User: The target is an ACT domain-containing protein from Pseudonocardia sulfidoxydans, and the binder is an antibody Fv. How does the starting design sit?

Target: MTALLSDRAAAPAVTYPSHRRVTAYVAGGLDGVLRVVTMLRGRRYKVRDLSVEVCDGVVESVVSCTVALTADEAALLVERLRRMPAVVSAEQV

Starting design: VH: EVQLQQSGVELVRAGSSVKMSCKASGYTFTSGDMNWVKQRPGQGLEWIGYNWPPPGETAYNEKFKGKTTLTVDKSSSTAYMQLRSLTSEDSAVYFCARGADKLNPDILDYWGQGTTLTVSS VL: DIQMTQIPSSLSASLGDRVSISCRASQDIVGALNWYQQKPDGTIKLLIYFASKLHSGVPSRFSGSGSGTDYSLTISNLEQEDIATYFCQQYFDEPLTFGGGTKLEIK

Co-folded model of the target and the binder:
Amino acid sequence: MTALLSDRAAAPAVTYPSHRRVTAYVAGGLDGVLRVVTMLRGRRYKVRDLSVEVCDGVVESVVSCTVALTADEAALLVERLRRMPAVVSAEQV
Amino acid sequence: EVQLQQSGVELVRAGSSVKMSCKASGYTFTSGDMNWVKQRPGQGLEWIGYNWPPPGETAYNEKFKGKTTLTVDKSSSTAYMQLRSLTSEDSAVYFCARGADKLNPDILDYWGQGTTLTVSS
Amino acid sequence: DIQMTQIPSSLSASLGDRVSISCRASQDIVGALNWYQQKPDGTIKLLIYFASKLHSGVPSRFSGSGSGTDYSLTISNLEQEDIATYFCQQYFDEPLTFGGGTKLEIK
Repeated sequence: MTALLSDRAAAPAVTYPSHRRVTAYVAGGLDGVLRVVTMLRGRRYKVRDLSVEVCDGVVESVVSCTVALTADEAALLVERLRRMPAVVSAEQV
Repeated sequence: EVQLQQSGVELVRAGSSVKMSCKASGYTFTSGDMNWVKQRPGQGLEWIGYNWPPPGETAYNEKFKGKTTLTVDKSSSTAYMQLRSLTSEDSAVYFCARGADKLNPDILDYWGQGTTLTVSS
Repeated sequence: DIQMTQIPSSLSASLGDRVSISCRASQDIVGALNWYQQKPDGTIKLLIYFASKLHSGVPSRFSGSGSGTDYSLTISNLEQEDIATYFCQQYFDEPLTFGGGTKLEIK
């Protein structure tokens, strides 16, 4: 079988935002959670499905949310979270 | 089309205050924030801060806290910047610039023509 | 504050040339970088956002690239209307900060 390359014209790809889940593990109980939520609001992320599990003491709280972002914008959000003093770690799920 | 029309040239005395305006048109004024930027002659650009009409939030570069007050009038789609206790260091061109309403709001996608302020002793 | 260092401060080139302007951040800004053009009459417009994305209505001879701390603006096929001062700006963190500018002249 001869493999021939198809010359089908493809429409130019346009990168669109998609709904992406981001999770931050936060020190400092409710105060830490408040700092994360305040940052999300202050930078005007379109947050959906915000969930919070507040933990006192040495156990980290968990802040998860869904935002409509491109891959590059999501990487930026994750790094912004990681740079916050209250945030132990952050990841896109 | 998006337009930001700034108030005219200001010549004022040191120690006084000035309030300049930026009238927006061609978009929904309340959908994005309005930023202000200072450019001294022969120098670069400095971000002053922004005001976001709803819910009326402001943020300031620490360098300009106490020097500036940013306000908006939603009914006239106009943003204002007041500078107080003027010195010669305040002589500059001041721009308003819109934070993008469909992108990250820290992307300044449309700019006013600038207002030149000259502070005399 | 994140410092933005822009090189060169001025540049002289001929029509049709390809030129590049460098912008370096004092820390990783994860592509959160814009480029602006200020014409001689003082007017400013956005050229590039998020390091490499072309703003609507900007000629395709403008392109942006880079990552981490190092970014560049390239103008291909230089035209008379490109006489301007160019500024980079980071938006990773507040305060928003600008490079010192690059004045482009046609010789």

Reply: All structures and outcomes here are computed, with no experimental check. Binder residues are labelled heavy or light and numbered sequentially along each chain; the rest are the target's.

Light Val30, Ala32, Phe50 and Phe92 surround Leu76 on a target helix, and the backbone of light Tyr91 and Phe92 hydrogen-bonds to Arg80. Nearby, heavy Glu57 forms a salt bridge with Arg41, heavy Asp106 and light Asp93 with Arg43, and heavy Asp33 with Arg44.

User: Light A32V/F92D: keep or toss, binding-wise?

Reply: Toss; predicted binding worsens sharply. Light Ala32 originally touches Leu76, while light Phe92 covers Leu76, Glu79, Arg80 and Arg83. The variant has no reliable placement. Crowding from valine or replacing a ring with a charge could each be responsible.

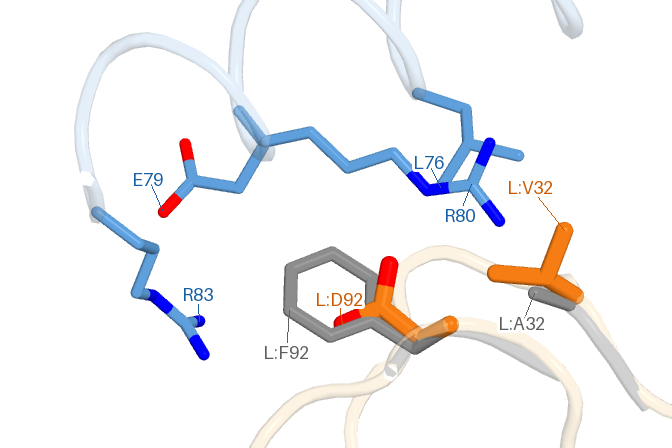
Light A32V/F92D laid onto the earlier pose by Leu76, Glu79, Arg80 and Arg83, with old side chains gray, new ones orange and target residues blue. Throughout, dashed lines are the polar contacts of just the one model drawn; a bond that most other predictions lack is treated as absent in the text.

User: How does heavy D33T with light I29P/V30P/Y91Q affect the thermodynamic favourability of binding?

Reply: It is predicted to be about unaffected, so the current lead stays. Salt bridges to Arg41 and Arg44 go, as does one to Arg43, and light Pro30 keeps Glu79 but loses Leu76. New links from heavy Asn104 to Glu73 and light Lys53 to Asp72 may compensate.

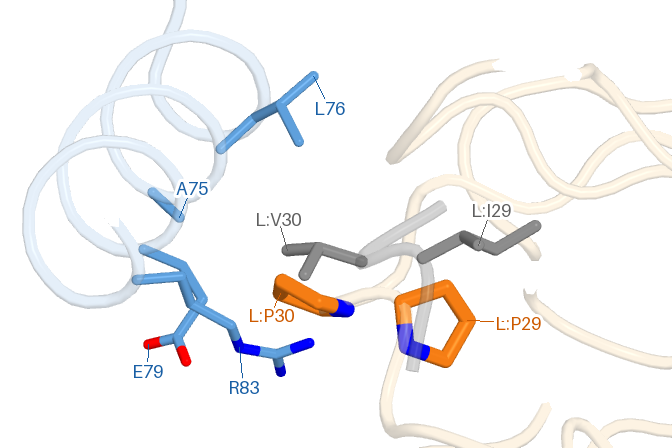
Light I29P/V30P near Ala75, Leu76, Glu79 and Arg83.

User: Is light F92M better, worse or the same as the current lead?

Reply: About the same in the prediction, and not adopted. Methionine covers the same residues and keeps the backbone hydrogen bonds to Arg43 and Arg80, suggesting that nonpolar bulk matters more than an aromatic ring.

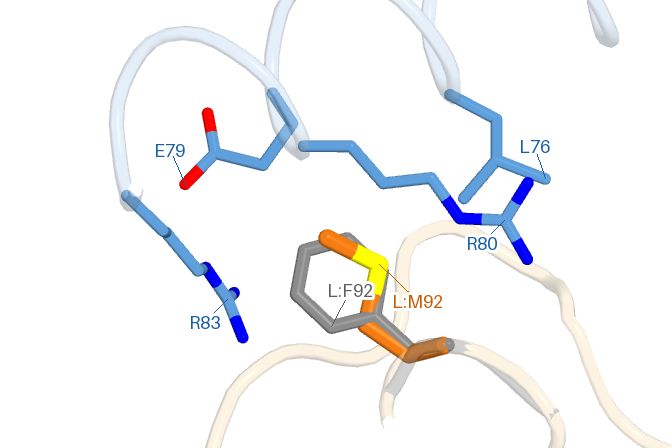
Light F92M by Leu76, Glu79, Arg80 and Arg83, with the old binder laid onto the new pose.

User: Keep or toss heavy P105L with light Y91L?

Reply: Toss; modelled binding worsens. Heavy Leu105 loses proline's contact with Arg44 and the binder shifts, although light Leu91 keeps the backbone bond to Arg80. This round cannot separate the two effects.

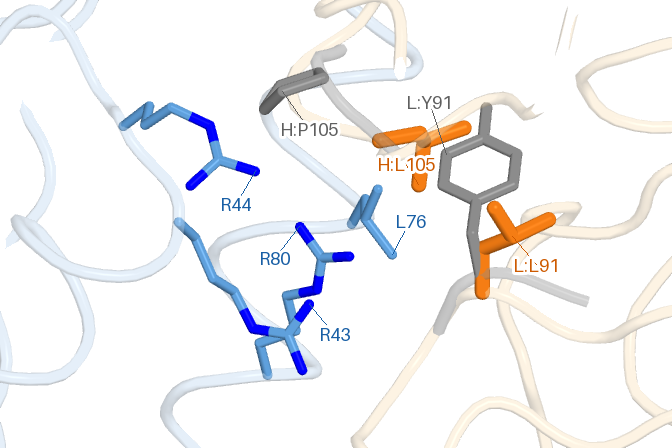
Heavy P105L and light Y91L with Arg43, Arg44, Leu76 and Arg80.

User: What does light F50Y do to the favourability of binding?

Reply: It goes down in the prediction. Light Phe50 rests against Asp72 and Leu76, but tyrosine keeps only Asp72. Light Val30 also leaves Leu76, and heavy Pro105 leaves Arg44. The added hydroxyl may disturb the fit, despite new polar links to Asp72 and Glu73.

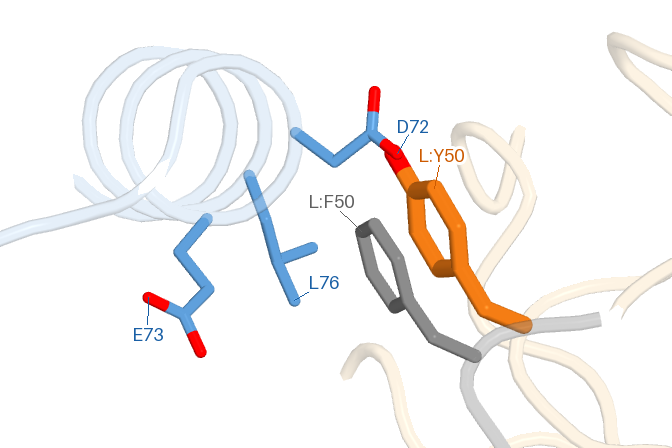
Light F50Y beside Asp72, Glu73 and Leu76.

User: Is light Y91F better, worse or the same?

Reply: Predicted to be about the same, so the current lead stands. The backbone bond to Arg80 survives, and the ring reaches Leu76 as light Val30 loses it. The hydroxyl appears dispensable.

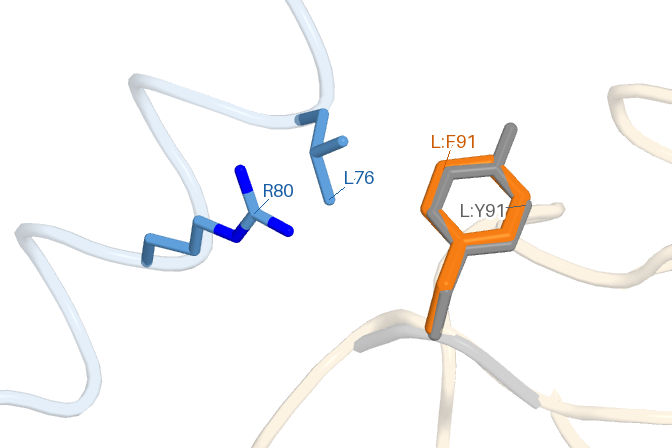
Light Y91F by Leu76 and Arg80, with the old binder laid onto the new pose.

User: Light F50E: keep or toss?

Reply: Toss; expected binding worsens. The ring's contacts with Asp72 and Leu76 give way to a negative charge near Glu73. Lost packing and repulsion probably both contribute.

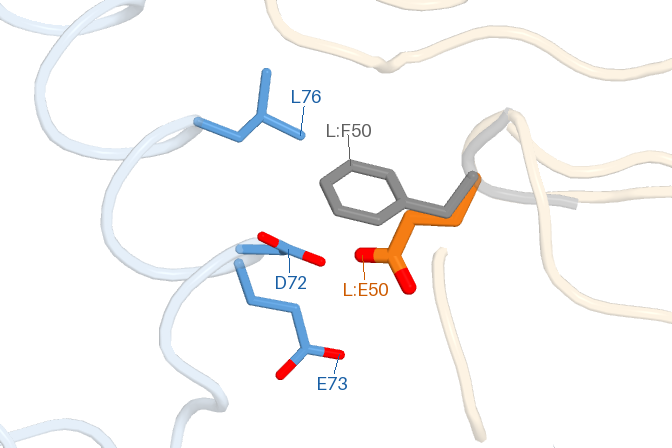
Light F50E near Asp72, Glu73 and Leu76.

User: How is favourability affected by light A32F?

Reply: The predicted value drops steeply, and the binder finds no dependable position. Alanine's methyl group already meets Leu76, so there is probably no room for a ring. That fits the valine result in the first round.

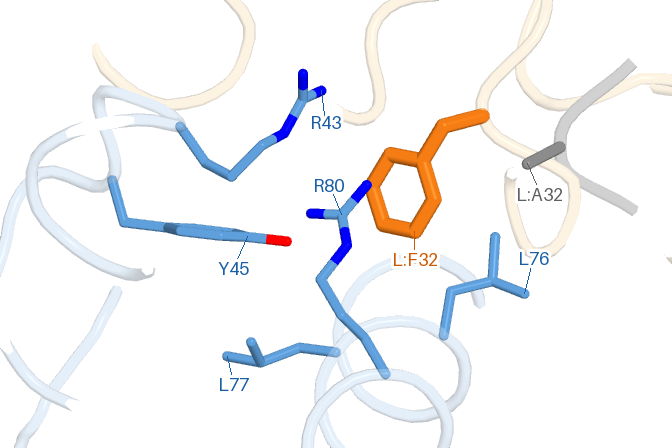
Light A32F among Arg43, Tyr45, Leu76, Leu77 and Arg80.

User: How does heavy Y50H with light F92Y compare with the current lead?

Reply: Worse, as modelled. Light Tyr92 keeps its backbone bonds but loses Glu79, while heavy position 50 only grazes the target either way. Light Asp93 gains a salt bridge to Arg83, so the contacts give no clear explanation.

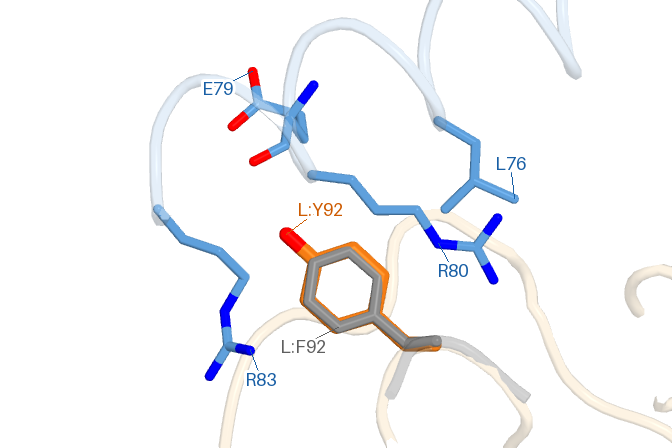
Light F92Y with Leu76, Glu79, Arg80 and Arg83.

User: Keep or toss light F50Y/D93V?

Reply: Toss; predicted binding worsens. Light Tyr50 again loses Leu76, and light Val93 cannot form aspartate's salt bridge with Arg43. Tyrosine alone already does worse, so valine's share is unclear.

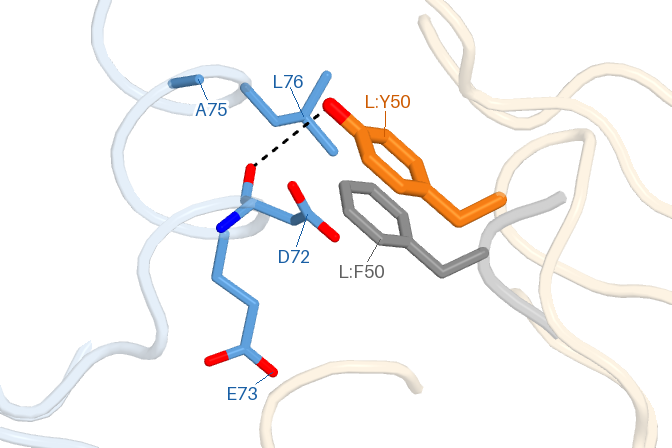
Light F50Y beside Asp72, Glu73, Ala75 and Leu76.

User: What happens to favourability with heavy P105R/D106N and light V30D/D93S?

Reply: It falls a long way in the prediction, leaving no trustworthy complex. Both acidic partners of Arg43 are removed, heavy Pro105 beside Arg44 is replaced, and an acid takes the spot where light Val30 meets Leu76 and Glu79. No single substitution can be blamed.

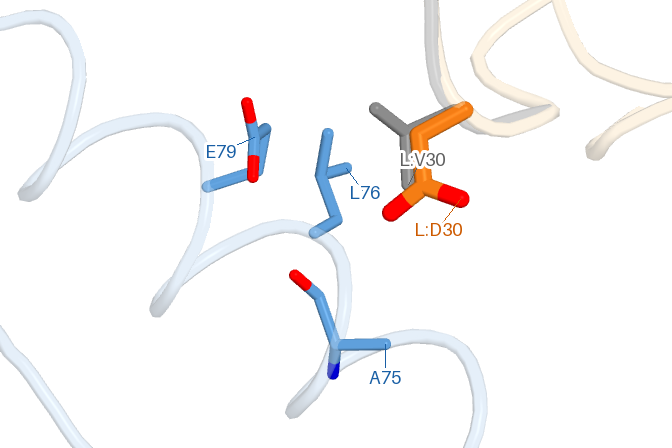
Light V30D laid onto the earlier pose near Ala75, Leu76 and Glu79.

User: Is light F50N/K53L better, worse or the same?

Reply: Far worse by prediction, with no credible binding position. The ring against Asp72 and Leu76 becomes a small polar group, and the lysine brushing Thr70 and Asp72 turns neutral. Both packing and charge attraction plausibly suffer.

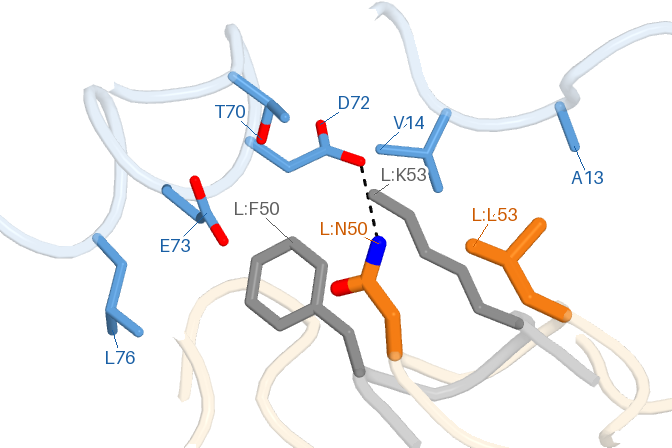
Light F50N/K53L with Ala13, Val14, Thr70, Asp72, Glu73 and Leu76.

User: Heavy E57K with light G31Y: keep or toss?

Reply: Toss; computed binding worsens greatly, and the placement becomes uncertain. Heavy Glu57's salt bridge to Arg41 is exchanged for likely repulsion. Light Gly31 has no lasting target contact, but tyrosine there could also be at fault.

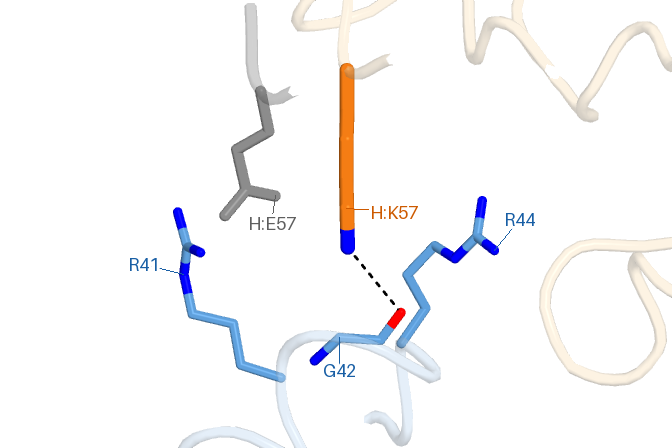
Heavy E57K near Arg41, Gly42 and Arg44.

User: How does heavy P105K affect favourability?

Reply: It goes up in the prediction, making this the current lead. Lysine lies against Arg44 as proline does, yet brings a like charge near Arg43. The contacts do not explain the gain, though removing proline may let the loop relax.

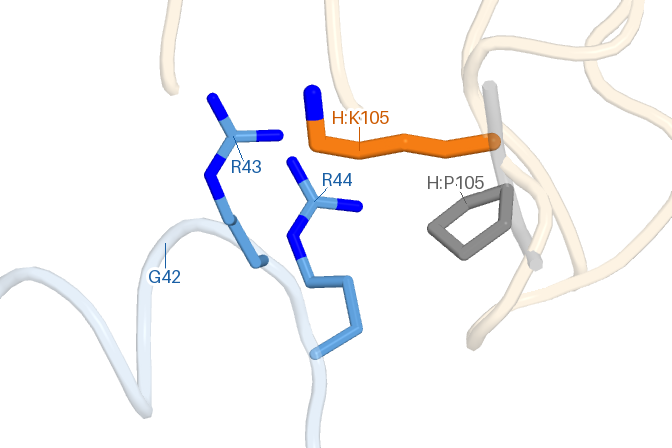
Heavy P105K beside Gly42, Arg43 and Arg44.

User: Is heavy D33Y/Y50D with light F50H/K53R better, worse or the same as that lead?

Reply: Worse in the model, so it is dropped. Heavy Tyr33 leans on Arg44 while heavy Asp50 takes over the salt bridge. Light His50 and Arg53 preserve their predecessors' contacts with Asp72. However, the binder shifts, parting heavy Leu103 from Tyr45 and light Val30 from Leu76, which may outweigh the added salt bridges.

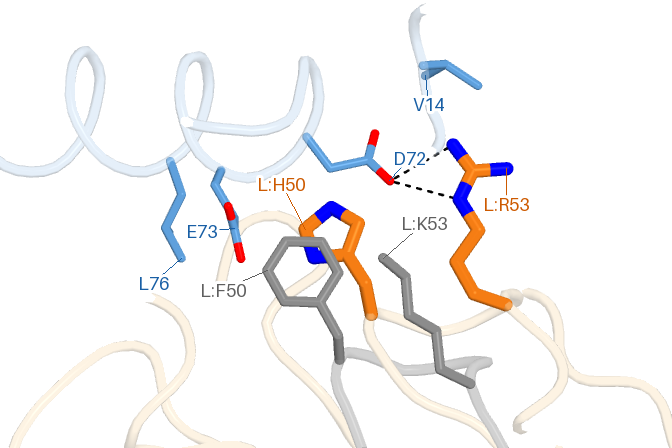
Light F50H/K53R with Val14, Asp72, Glu73 and Leu76.

User: Keep or toss heavy K102G with light G31K?

Reply: Keep; predicted binding improves greatly, giving a new lead. Light Lys31 forms a salt bridge with Asp72 where glycine offers none. Heavy Gly102 largely gives up lysine's contact with Arg44, perhaps easing repulsion. Heavy Trp52 gains Arg41, while light Asp93 loses its bridge to Arg43. Either substitution, or both, could drive the gain.

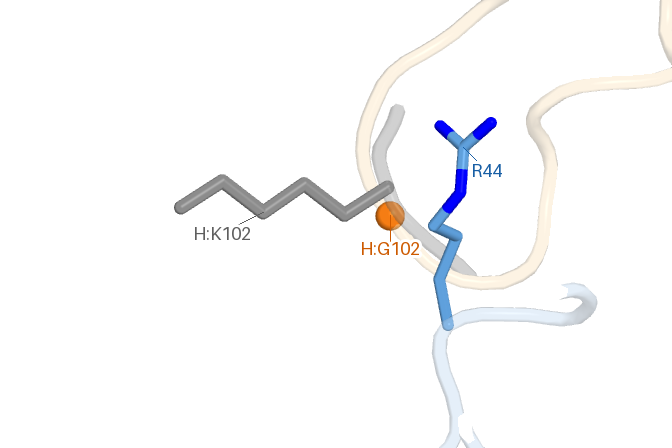
Heavy K102G next to Arg44.

User: How is favourability affected by heavy G32H/P53I/P54K/L103I?

Reply: It is predicted to rise, and all four are kept. Heavy Leu103 only skims Arg43, Arg44, Leu69 and Glu73, whereas isoleucine settles against Tyr45 and Glu73. The other three make no lasting target contact before or after, but might reshape their loops, so isoleucine cannot take sole credit.

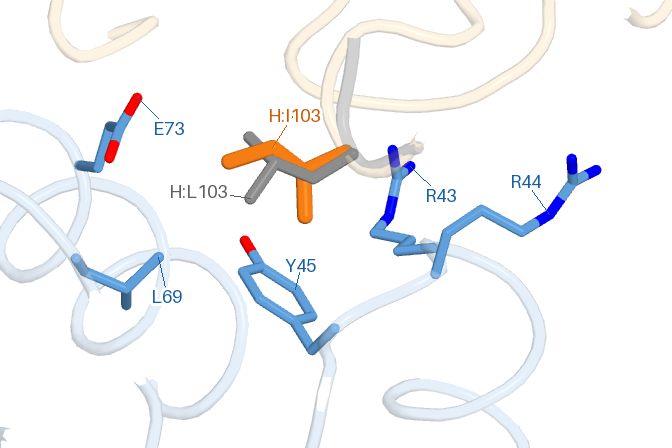
Heavy L103I among Arg43, Arg44, Tyr45, Leu69 and Glu73.

User: Which design is best overall?

Reply: That last one, which carries heavy G32H/P53I/P54K/K102G/L103I/P105K and light G31K. It is predicted to bind far better than the start, with a confidently modelled interface.

Final design: VH: EVQLQQSGVELVRAGSSVKMSCKASGYTFTSHDMNWVKQRPGQGLEWIGYNWIKPGETAYNEKFKGKTTLTVDKSSSTAYMQLRSLTSEDSAVYFCARGADGINKDILDYWGQGTTLTVSS VL: DIQMTQIPSSLSASLGDRVSISCRASQDIVKALNWYQQKPDGTIKLLIYFASKLHSGVPSRFSGSGSGTDYSLTISNLEQEDIATYFCQQYFDEPLTFGGGTKLEIK

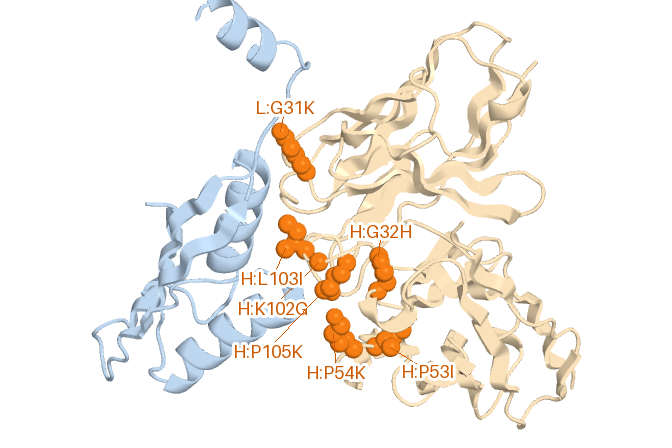
The final complex, with the target pale blue, the binder pale orange and side chains that differ from the start as orange spheres.

User: What does this target want from a binder?

Reply: The predictions favour a snug nonpolar patch around Leu76: small alanine at light 32, phenylalanine or methionine at light 92, and valine at light 30, flanked by phenylalanine at light 50. Light 91 bonds to Arg80 through its backbone and appears more tolerant.

Around that patch, the best design mostly matches charges. Heavy Glu57, Asp106 and Asp33 face Arg41, Arg43 and Arg44, and light Lys31 faces Asp72. Heavy Trp52 and Ile103 add packing, although most of these choices are never tested singly. Heavy Lys105 is favoured despite its positive neighbours, so charge alone is an incomplete guide.

The predictions argue against bulk at light 32 and polar or acidic replacements at light 50. Less certainly, they also disfavour an acid at light 92 and removing the acids that face Arg41 and Arg43.